The target is a TusE/DsrC/DsvC family sulfur relay protein from Thermanaerosceptrum fracticalcis.

Target sequence: MAMARMDREGYLVDWSEWDEEVAQVLARDEGIEHLTEKHWLVISFIRNYYEDFQQIPSLRKICTHTGLNTLEIYRLFPSGPVRGPCRIAGLSSLSGC

Starting antibody Fv, numbered sequentially along each chain: VH: QVQLVQSGAEVKKPGSSVKVSCKASGGTSDLQRISWVRQAPGQGLEWMGGIVLTIGTANYAQKFQGRVTITADESTSTAYMELSSLRSEDTAVYYCARGGYIFRELDFWGQGTLVTVSS VL: DIQMTQSPSSLSASVGDRVTITCRASQSVLFFLNWYQQKPGKAPKLLIYAASNLQSGVPSRFSGSGSGTDFTLTISSLQPEDFATYYCQQNYKKPLTFGQGTKVEIK

Predicted structure:
Amino acid sequence: MAMARMDREGYLVDWSEWDEEVAQVLARDEGIEHLTEKHWLVISFIRNYYEDFQQIPSLRKICTHTGLNTLEIYRLFPSGPVRGPCRIAGLSSLSGC
Amino acid sequence: QVQLVQSGAEVKKPGSSVKVSCKASGGTSDLQRISWVRQAPGQGLEWMGGIVLTIGTANYAQKFQGRVTITADESTSTAYMELSSLRSEDTAVYYCARGGYIFRELDFWGQGTLVTVSS
Amino acid sequence: DIQMTQSPSSLSASVGDRVTITCRASQSVLFFLNWYQQKPGKAPKLLIYAASNLQSGVPSRFSGSGSGTDFTLTISSLQPEDFATYYCQQNYKKPLTFGQGTKVEIK
């Protein structure tokens, strides 16, 4: 069983290798012990949005479509309300994280 | 208040194409996703693909890749599904449905369009 | 593709019975699982989304549970209007896939 490949900055190399296990590995590296349903709302929104638009959604769009306010998202993702979940969703700085 | 109205029933010959329309009204989301789901007589539900009405890349179930084209006209809030190289097993009711963006729950459905393929 | 297998394929029950329908995914879909009801000649109707959330306007006798690969739809006290075919549907990965359906018939 091969682990998903990460680059030197800790981003997933191959988008197609992303799954729940990869997401949890990335989450632990971000200081998140368990991905809760609220985490998954944000992560799934970002993945769906990127698949559709090839762009990272703004924080405002994340709040609007998840029903979470900015404070809740900051609490869920310690490294940043867009960067954190963007990385966990399997996107990189090259995707606009 | 959300309404999905589909074009009328069609009778087609094998080898031809059909294009079904789905006009959405009453929604205000900038991320309205329309899915296409078909149901052959006496059979279950089969997702074919979907599209975001405003702009967006259509996505397809692999089974239909190459035969189905899903498009949208944002100015009229209308999605279209075109299925080519029709066969008798494509006889089905074709539904459009609005999906929630995150959970893709299909909370509103069109009335269905019967497409009959017979020689 | 993620296969969704429902059990049973059909069942007969009486008004007032507790009915349980299960849905198994071929791989984890987390909680990304929806349930639909369909009556003959009509479009499906959403009952449950995200495994356990009751859709607005759906009677409280319907409930959903489970996560990962095993999910359950429960009707606590079957009513005459509940005789229909029920489908589960995963939305964790494309293509979105439905179970084969469970037909609930009057005994």

Every structure and outcome here is a computed prediction, not a laboratory measurement.

## Step 1: heavy 30 and 101

With leucine in place of heavy Asp30 and phenylalanine in place of heavy Tyr101, is the variant predicted to bind better than the starting design?

Result: No, it is predicted to be worse. In CDR-H1, leucine gives up aspartate's salt bridge to target Lys61 and hydrogen bond to His65. In CDR-H3, phenylalanine still lies against target Phe45, Asn48 and Tyr49 but, lacking the hydroxyl, loses hydrogen bonds to Asp52 and the target backbone. Either loss could be responsible. The starting design remains the current lead, which only a predicted improvement replaces.

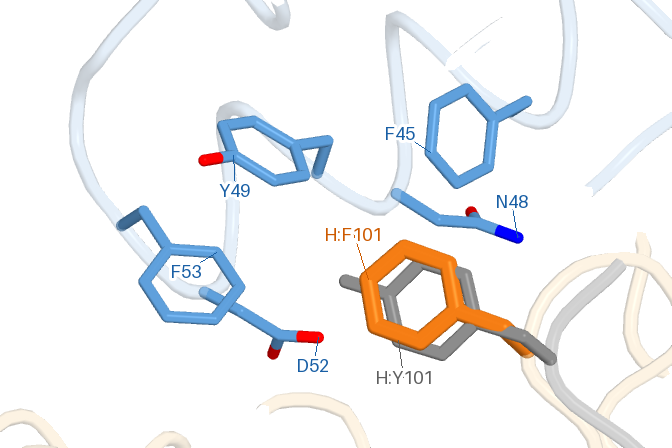
Phenylalanine (orange) in place of heavy Tyr101 (gray), with target Phe45, Asn48, Tyr49, Asp52 and Phe53 in blue. Dashes in these pictures mark polar contacts in a single prediction; the description keeps to bonds found in a majority of the models.

## Step 2: heavy 103 and 104

With arginine in place of heavy Phe103 and serine in place of heavy Arg104, is binding expected to fall below the current lead's?

Result: Yes, far below. Phe103 covers target Leu41, a nonpolar surface ill suited to a charge, while Arg104 hydrogen-bonds to Asn48 and pairs with Glu51. Neither replacement in CDR-H3 keeps hold of the target, and heavy Thr57 loses its backbone hydrogen bond to target Asp52.

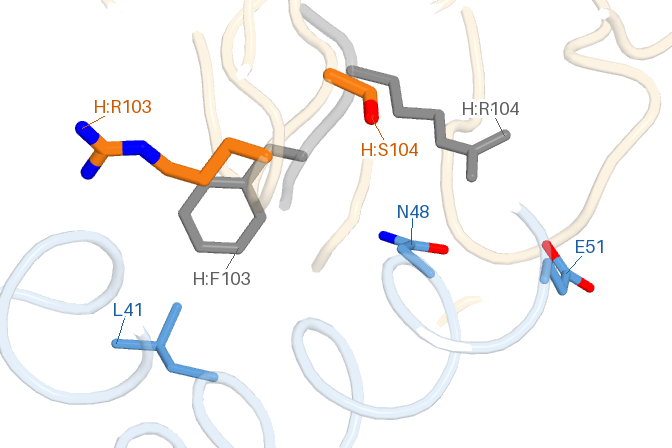
Arginine and serine in place of heavy Phe103 and Arg104, with target Leu41, Asn48 and Glu51.

## Step 3: light 92

How is predicted binding affected by phenylalanine in place of light Tyr92?

Result: Positively. This CDR-L3 tyrosine hydrogen-bonds to the backbone of target Glu20. Phenylalanine instead nestles against Trp18, Glu20 and Trp40, and neighboring light Lys93 gains a hydrogen bond to the target's Trp18 backbone. Nonpolar contact with the tryptophans seems worth more than the hydroxyl's bond. This variant becomes the current lead.

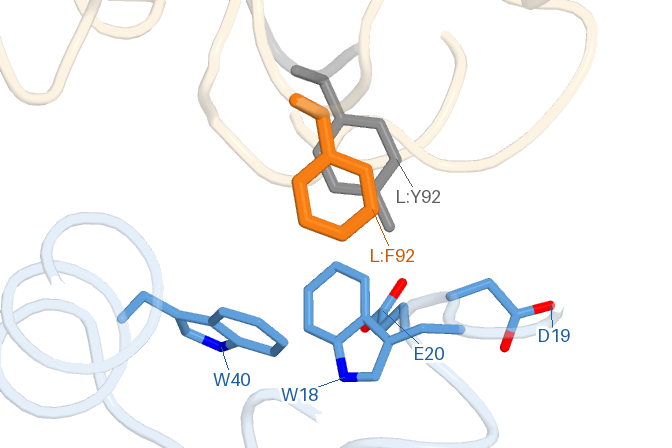
Phenylalanine in place of light Tyr92, with target Trp18, Asp19, Glu20 and Trp40.

## Step 4: light 30 and 93

Do isoleucine in place of light Leu30 and leucine in place of light Lys93 give better predicted affinity than the current lead has?

Result: Yes, better predicted affinity. In CDR-L1, isoleucine keeps leucine's contacts with target Glu20 and Trp40. Leu93 trades the hydrogen bond to Trp18 for nonpolar contact with it. That plausibly suits the aromatic patch, though neither substitution can be credited alone. Both are carried forward in the new lead.

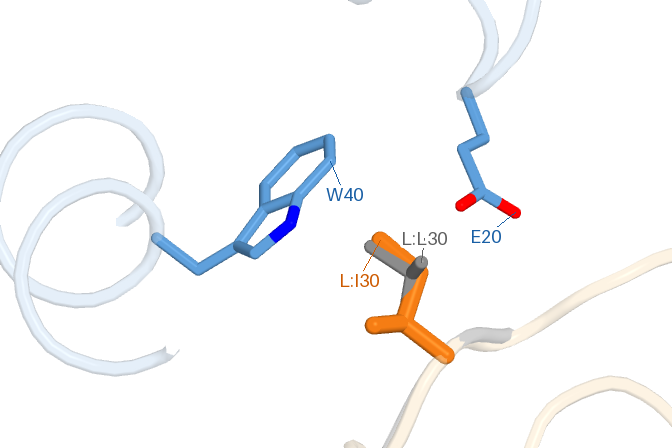
Isoleucine in place of light Leu30, with target Glu20 and Trp40.

## Step 5: heavy 30 and light 32

What is the predicted net effect of asparagine in place of heavy Asp30 and leucine in place of light Phe32?

Result: A net loss in modelled binding. Uncharged asparagine keeps neither of aspartate's bonds to target Lys61 and His65. Leucine, smaller than phenylalanine, falls away from target Trp40 and Ser44. Both removals of Asp30 have now accompanied a decline, although neither isolates it.

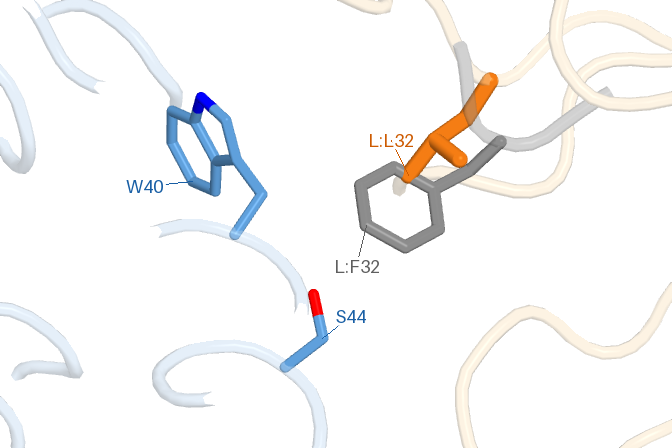
Leucine in place of light Phe32, with target Trp40 and Ser44.

## Step 6: light 28

Would asparagine in place of light Ser28 be expected to help or hurt the interaction?

Result: Neither, really. Serine in CDR-L1 hydrogen-bonds to target Glu20, whereas asparagine simply rests against it. The bond appears dispensable, and the lead keeps serine.

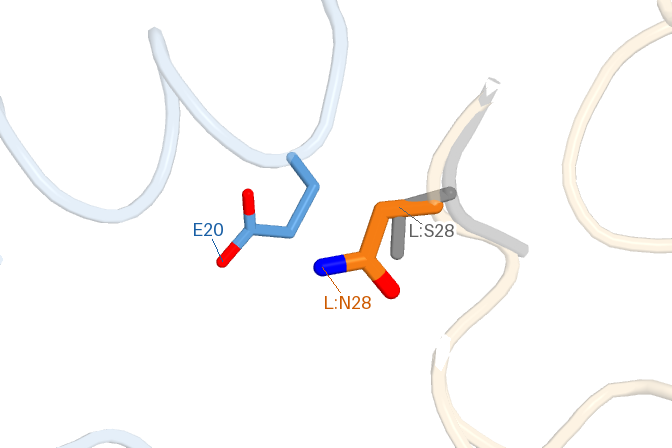
Asparagine in place of light Ser28, with target Glu20.

## Step 7: heavy 101

Is the variant with valine in place of heavy Tyr101 predicted to be the better binder?

Result: No, it is predicted to be comparable. Valine retains only contact with target Phe45 and a backbone hydrogen bond to Asn48. Heavy Arg104 gains a salt bridge to target Asp52, which may compensate. The ring and hydroxyl seem replaceable, pointing tentatively to Asp30 as the costlier loss in step 1.

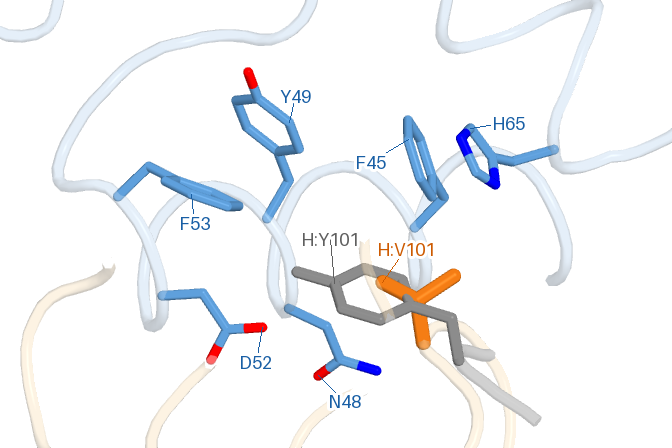
Valine in place of heavy Tyr101, with target Phe45, Asn48, Tyr49 and Asp52.

## Step 8: heavy 102

With leucine in place of heavy Ile102, is the variant modelled to bind less well than the current lead?

Result: No, just as well. Leucine keeps this CDR-H3 position against target Leu41 and Phe45 but loses Thr66 and a backbone hydrogen bond to Asn48. Covering the hydrophobic pair probably matters more than how the side chain branches.

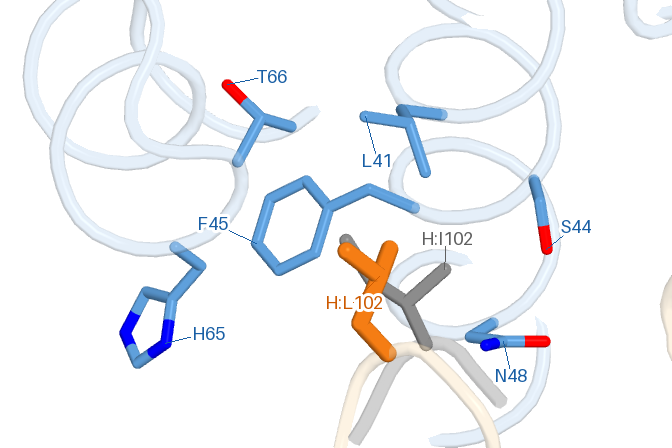
Leucine in place of heavy Ile102, with target Leu41, Phe45, Asn48 and Thr66.

## Step 9: heavy 33 and 104

How does predicted binding respond to isoleucine in place of heavy Arg33 and glutamine in place of heavy Arg104?

Result: It hardly changes. The salt bridges from Arg33 in CDR-H1 to target Asp52 and from Arg104 to Glu51 disappear, and glutamine only grazes Asn48. Such bridges may earn little because charged groups are already well satisfied by water. Suspicion for step 2 shifts toward the loss of Phe103.

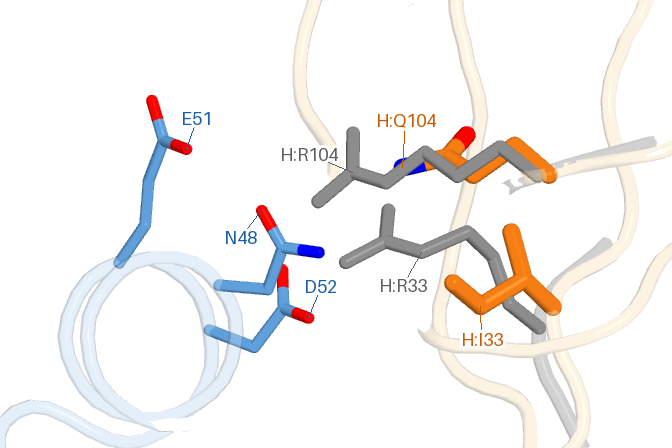
Glutamine and isoleucine in place of heavy Arg104 and Arg33, with target Asn48, Glu51 and Asp52.

## Step 10: heavy 33 and 52

Do serine in place of heavy Arg33 and proline in place of heavy Val52 improve on the current lead's computed affinity?

Result: No, computed affinity is about equal. Serine forfeits the salt bridge to target Asp52, while proline in CDR-H2 preserves valine's contacts with Asp52 and Phe53. Again Arg33 looks optional, and either compact nonpolar residue seems to serve at heavy 52.

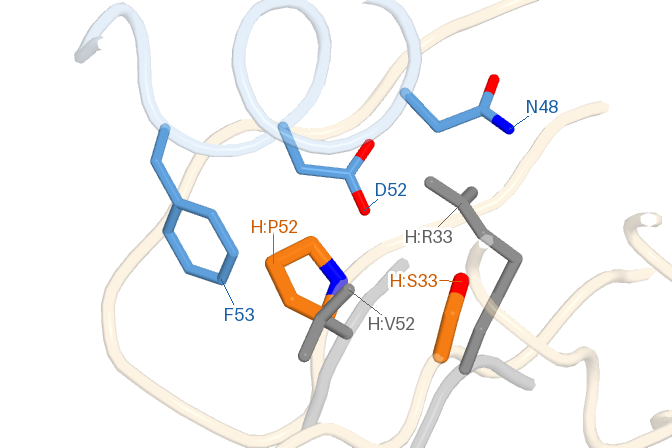
Proline and serine in place of heavy Val52 and Arg33, with target Asn48, Asp52 and Phe53.

## Step 11: light 94

What net effect on binding is expected from arginine in place of light Lys94?

Result: No net effect is predicted. Both long, positive side chains reach from CDR-L3 to lie along target Glu51 and form a salt bridge with it, which likely explains the tie.

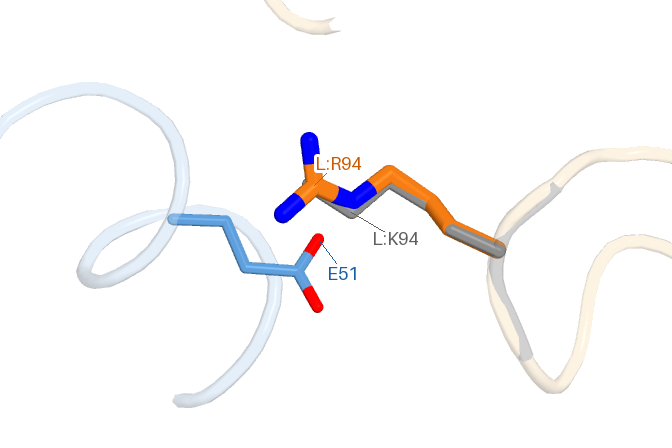
Arginine in place of light Lys94, with target Glu51.

## Step 12: heavy 56 and light 92

Would isoleucine in place of heavy Gly56 and asparagine in place of light Phe92 help or hurt predicted binding?

Result: Hurt. Small, polar asparagine merely brushes target Trp18, abandoning phenylalanine's contacts with Asp19, Glu20 and Trp40. In CDR-H2, isoleucine loses glycine's faint contact with target Asp52 and Phe53, and heavy Thr57 loses its hydrogen bonds to Asp52 and Gln54. The decline fits step 3's preference for a nonpolar ring, but either substitution could contribute.

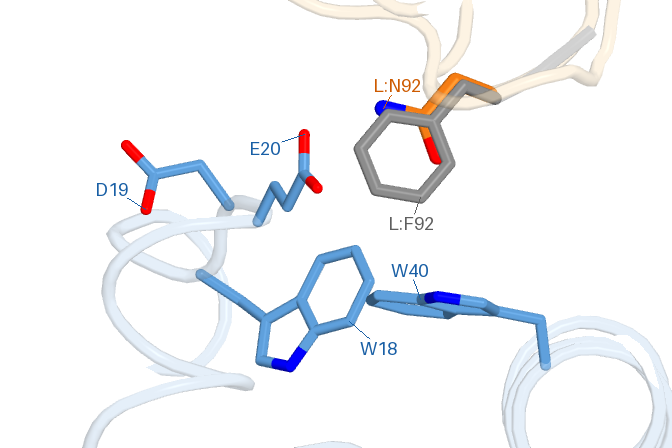
Asparagine in place of light Phe92, with target Trp18, Asp19, Glu20 and Trp40.

## Step 13: heavy 104 and light 31

With threonine in place of heavy Arg104 and arginine in place of light Phe31, is the variant predicted to outdo the current lead?

Result: No, the prediction is comparable. Threonine drops the bonds to target Asn48 and Glu51. The new CDR-L1 arginine gives up phenylalanine's contact with target Trp40 but forms a salt bridge to Glu37. The changes may offset each other, or each may matter little.

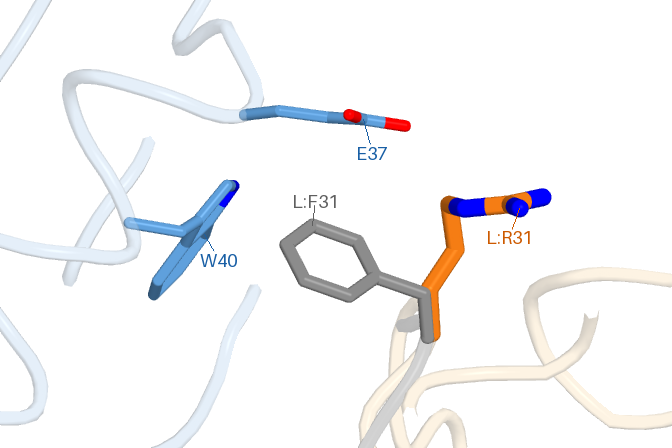
Arginine in place of light Phe31, with target Glu37 and Trp40.

## Step 14: heavy 59 and 101

With lysine in place of heavy Asn59 and asparagine in place of heavy Tyr101, is the variant expected to bind less well than the current lead?

Result: Yes, much less well. In CDR-H2, lysine exchanges a hydrogen bond to target Asp52 for one to the Glu51 backbone. Asn101 keeps the contacts valine kept and adds a hydrogen bond to target His65, so the contacts do not readily explain the large drop. A polar amide beside target Phe45 may be costly, or the lysine may be responsible.

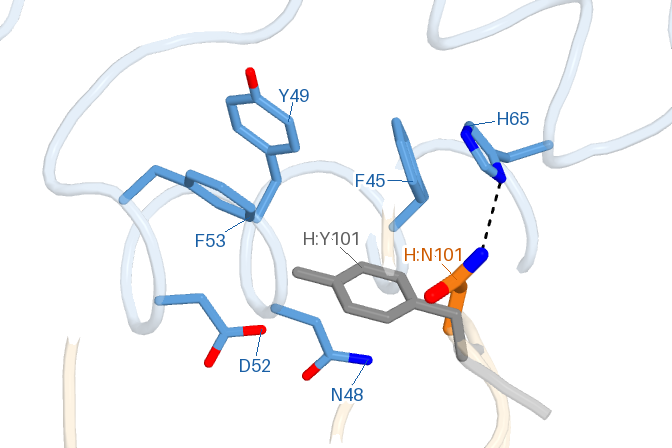
Asparagine in place of heavy Tyr101, with target Phe45, Asn48, Tyr49, Asp52 and His65.

## Step 15: heavy 29 and 103

How is modelled binding affected by histidine in place of heavy Ser29 and tryptophan in place of heavy Phe103?

Result: Negatively. Histidine in CDR-H1 loses serine's marginal contact with target His65, and tryptophan still covers Leu41. These small differences leave the decline unexplained, though the extra bulk at either position might fit poorly.

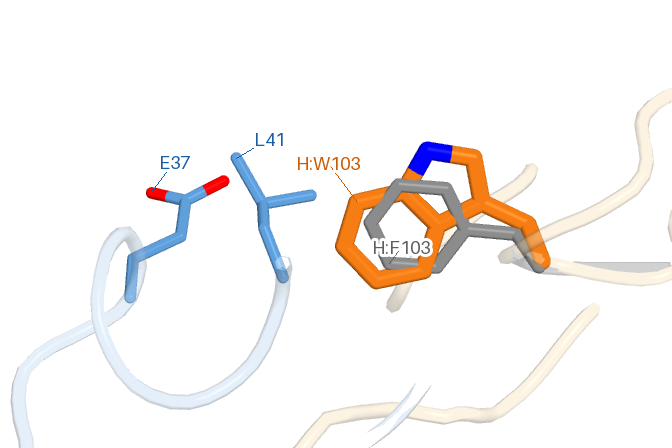
Tryptophan in place of heavy Phe103, with target Glu37 and Leu41.

## What the predictions favor

The best design is the lead from step 4, carrying light Ile30, Phe92 and Leu93 with an unchanged heavy chain. Its interface is modelled confidently, and it is predicted to bind far better than the starting design.

Final sequence: VH: QVQLVQSGAEVKKPGSSVKVSCKASGGTSDLQRISWVRQAPGQGLEWMGGIVLTIGTANYAQKFQGRVTITADESTSTAYMELSSLRSEDTAVYYCARGGYIFRELDFWGQGTLVTVSS VL: DIQMTQSPSSLSASVGDRVTITCRASQSVIFFLNWYQQKPGKAPKLLIYAASNLQSGVPSRFSGSGSGTDFTLTISSLQPEDFATYYCQQNFLKPLTFGQGTKVEIK

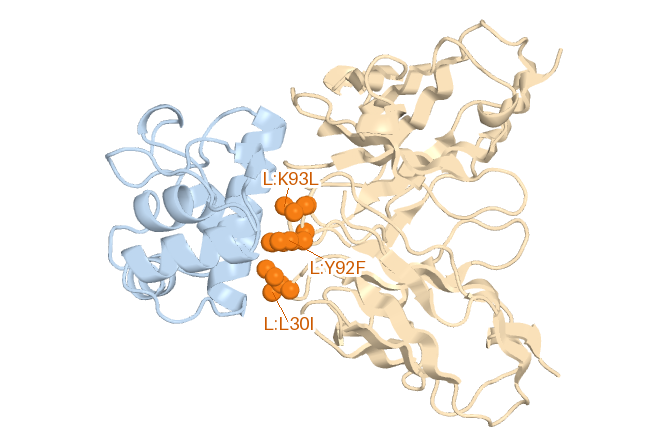
The final complex, with the target pale blue, the binder pale orange and side chains that differ from the start as orange spheres.

The predictions favor nonpolar cover for target Trp18 and Trp40. Phenylalanine at light 92 has the clearest support, joined by aliphatic residues at light 30 and 93 and probably phenylalanine at light 32.

Over target Leu41 and Phe45, they favor a hydrophobic CDR-H3: tyrosine or valine at heavy 101, isoleucine or leucine at 102, and phenylalanine at 103. Heavy Leu31, never varied, extends that cover to target Tyr49 and Phe53. Heavy Asp30, facing target Lys61 and His65, is the charge that looks most worth keeping, while the heavy arginines facing Glu51 and Asp52 appear replaceable. Either lysine or arginine suits light 94.

Although the evidence comes from paired substitutions, the predictions argue against removing the charge at heavy 30, shrinking the rings at light 32 and 92, putting asparagine at heavy 101, or giving heavy 103 a charged or bulkier side chain.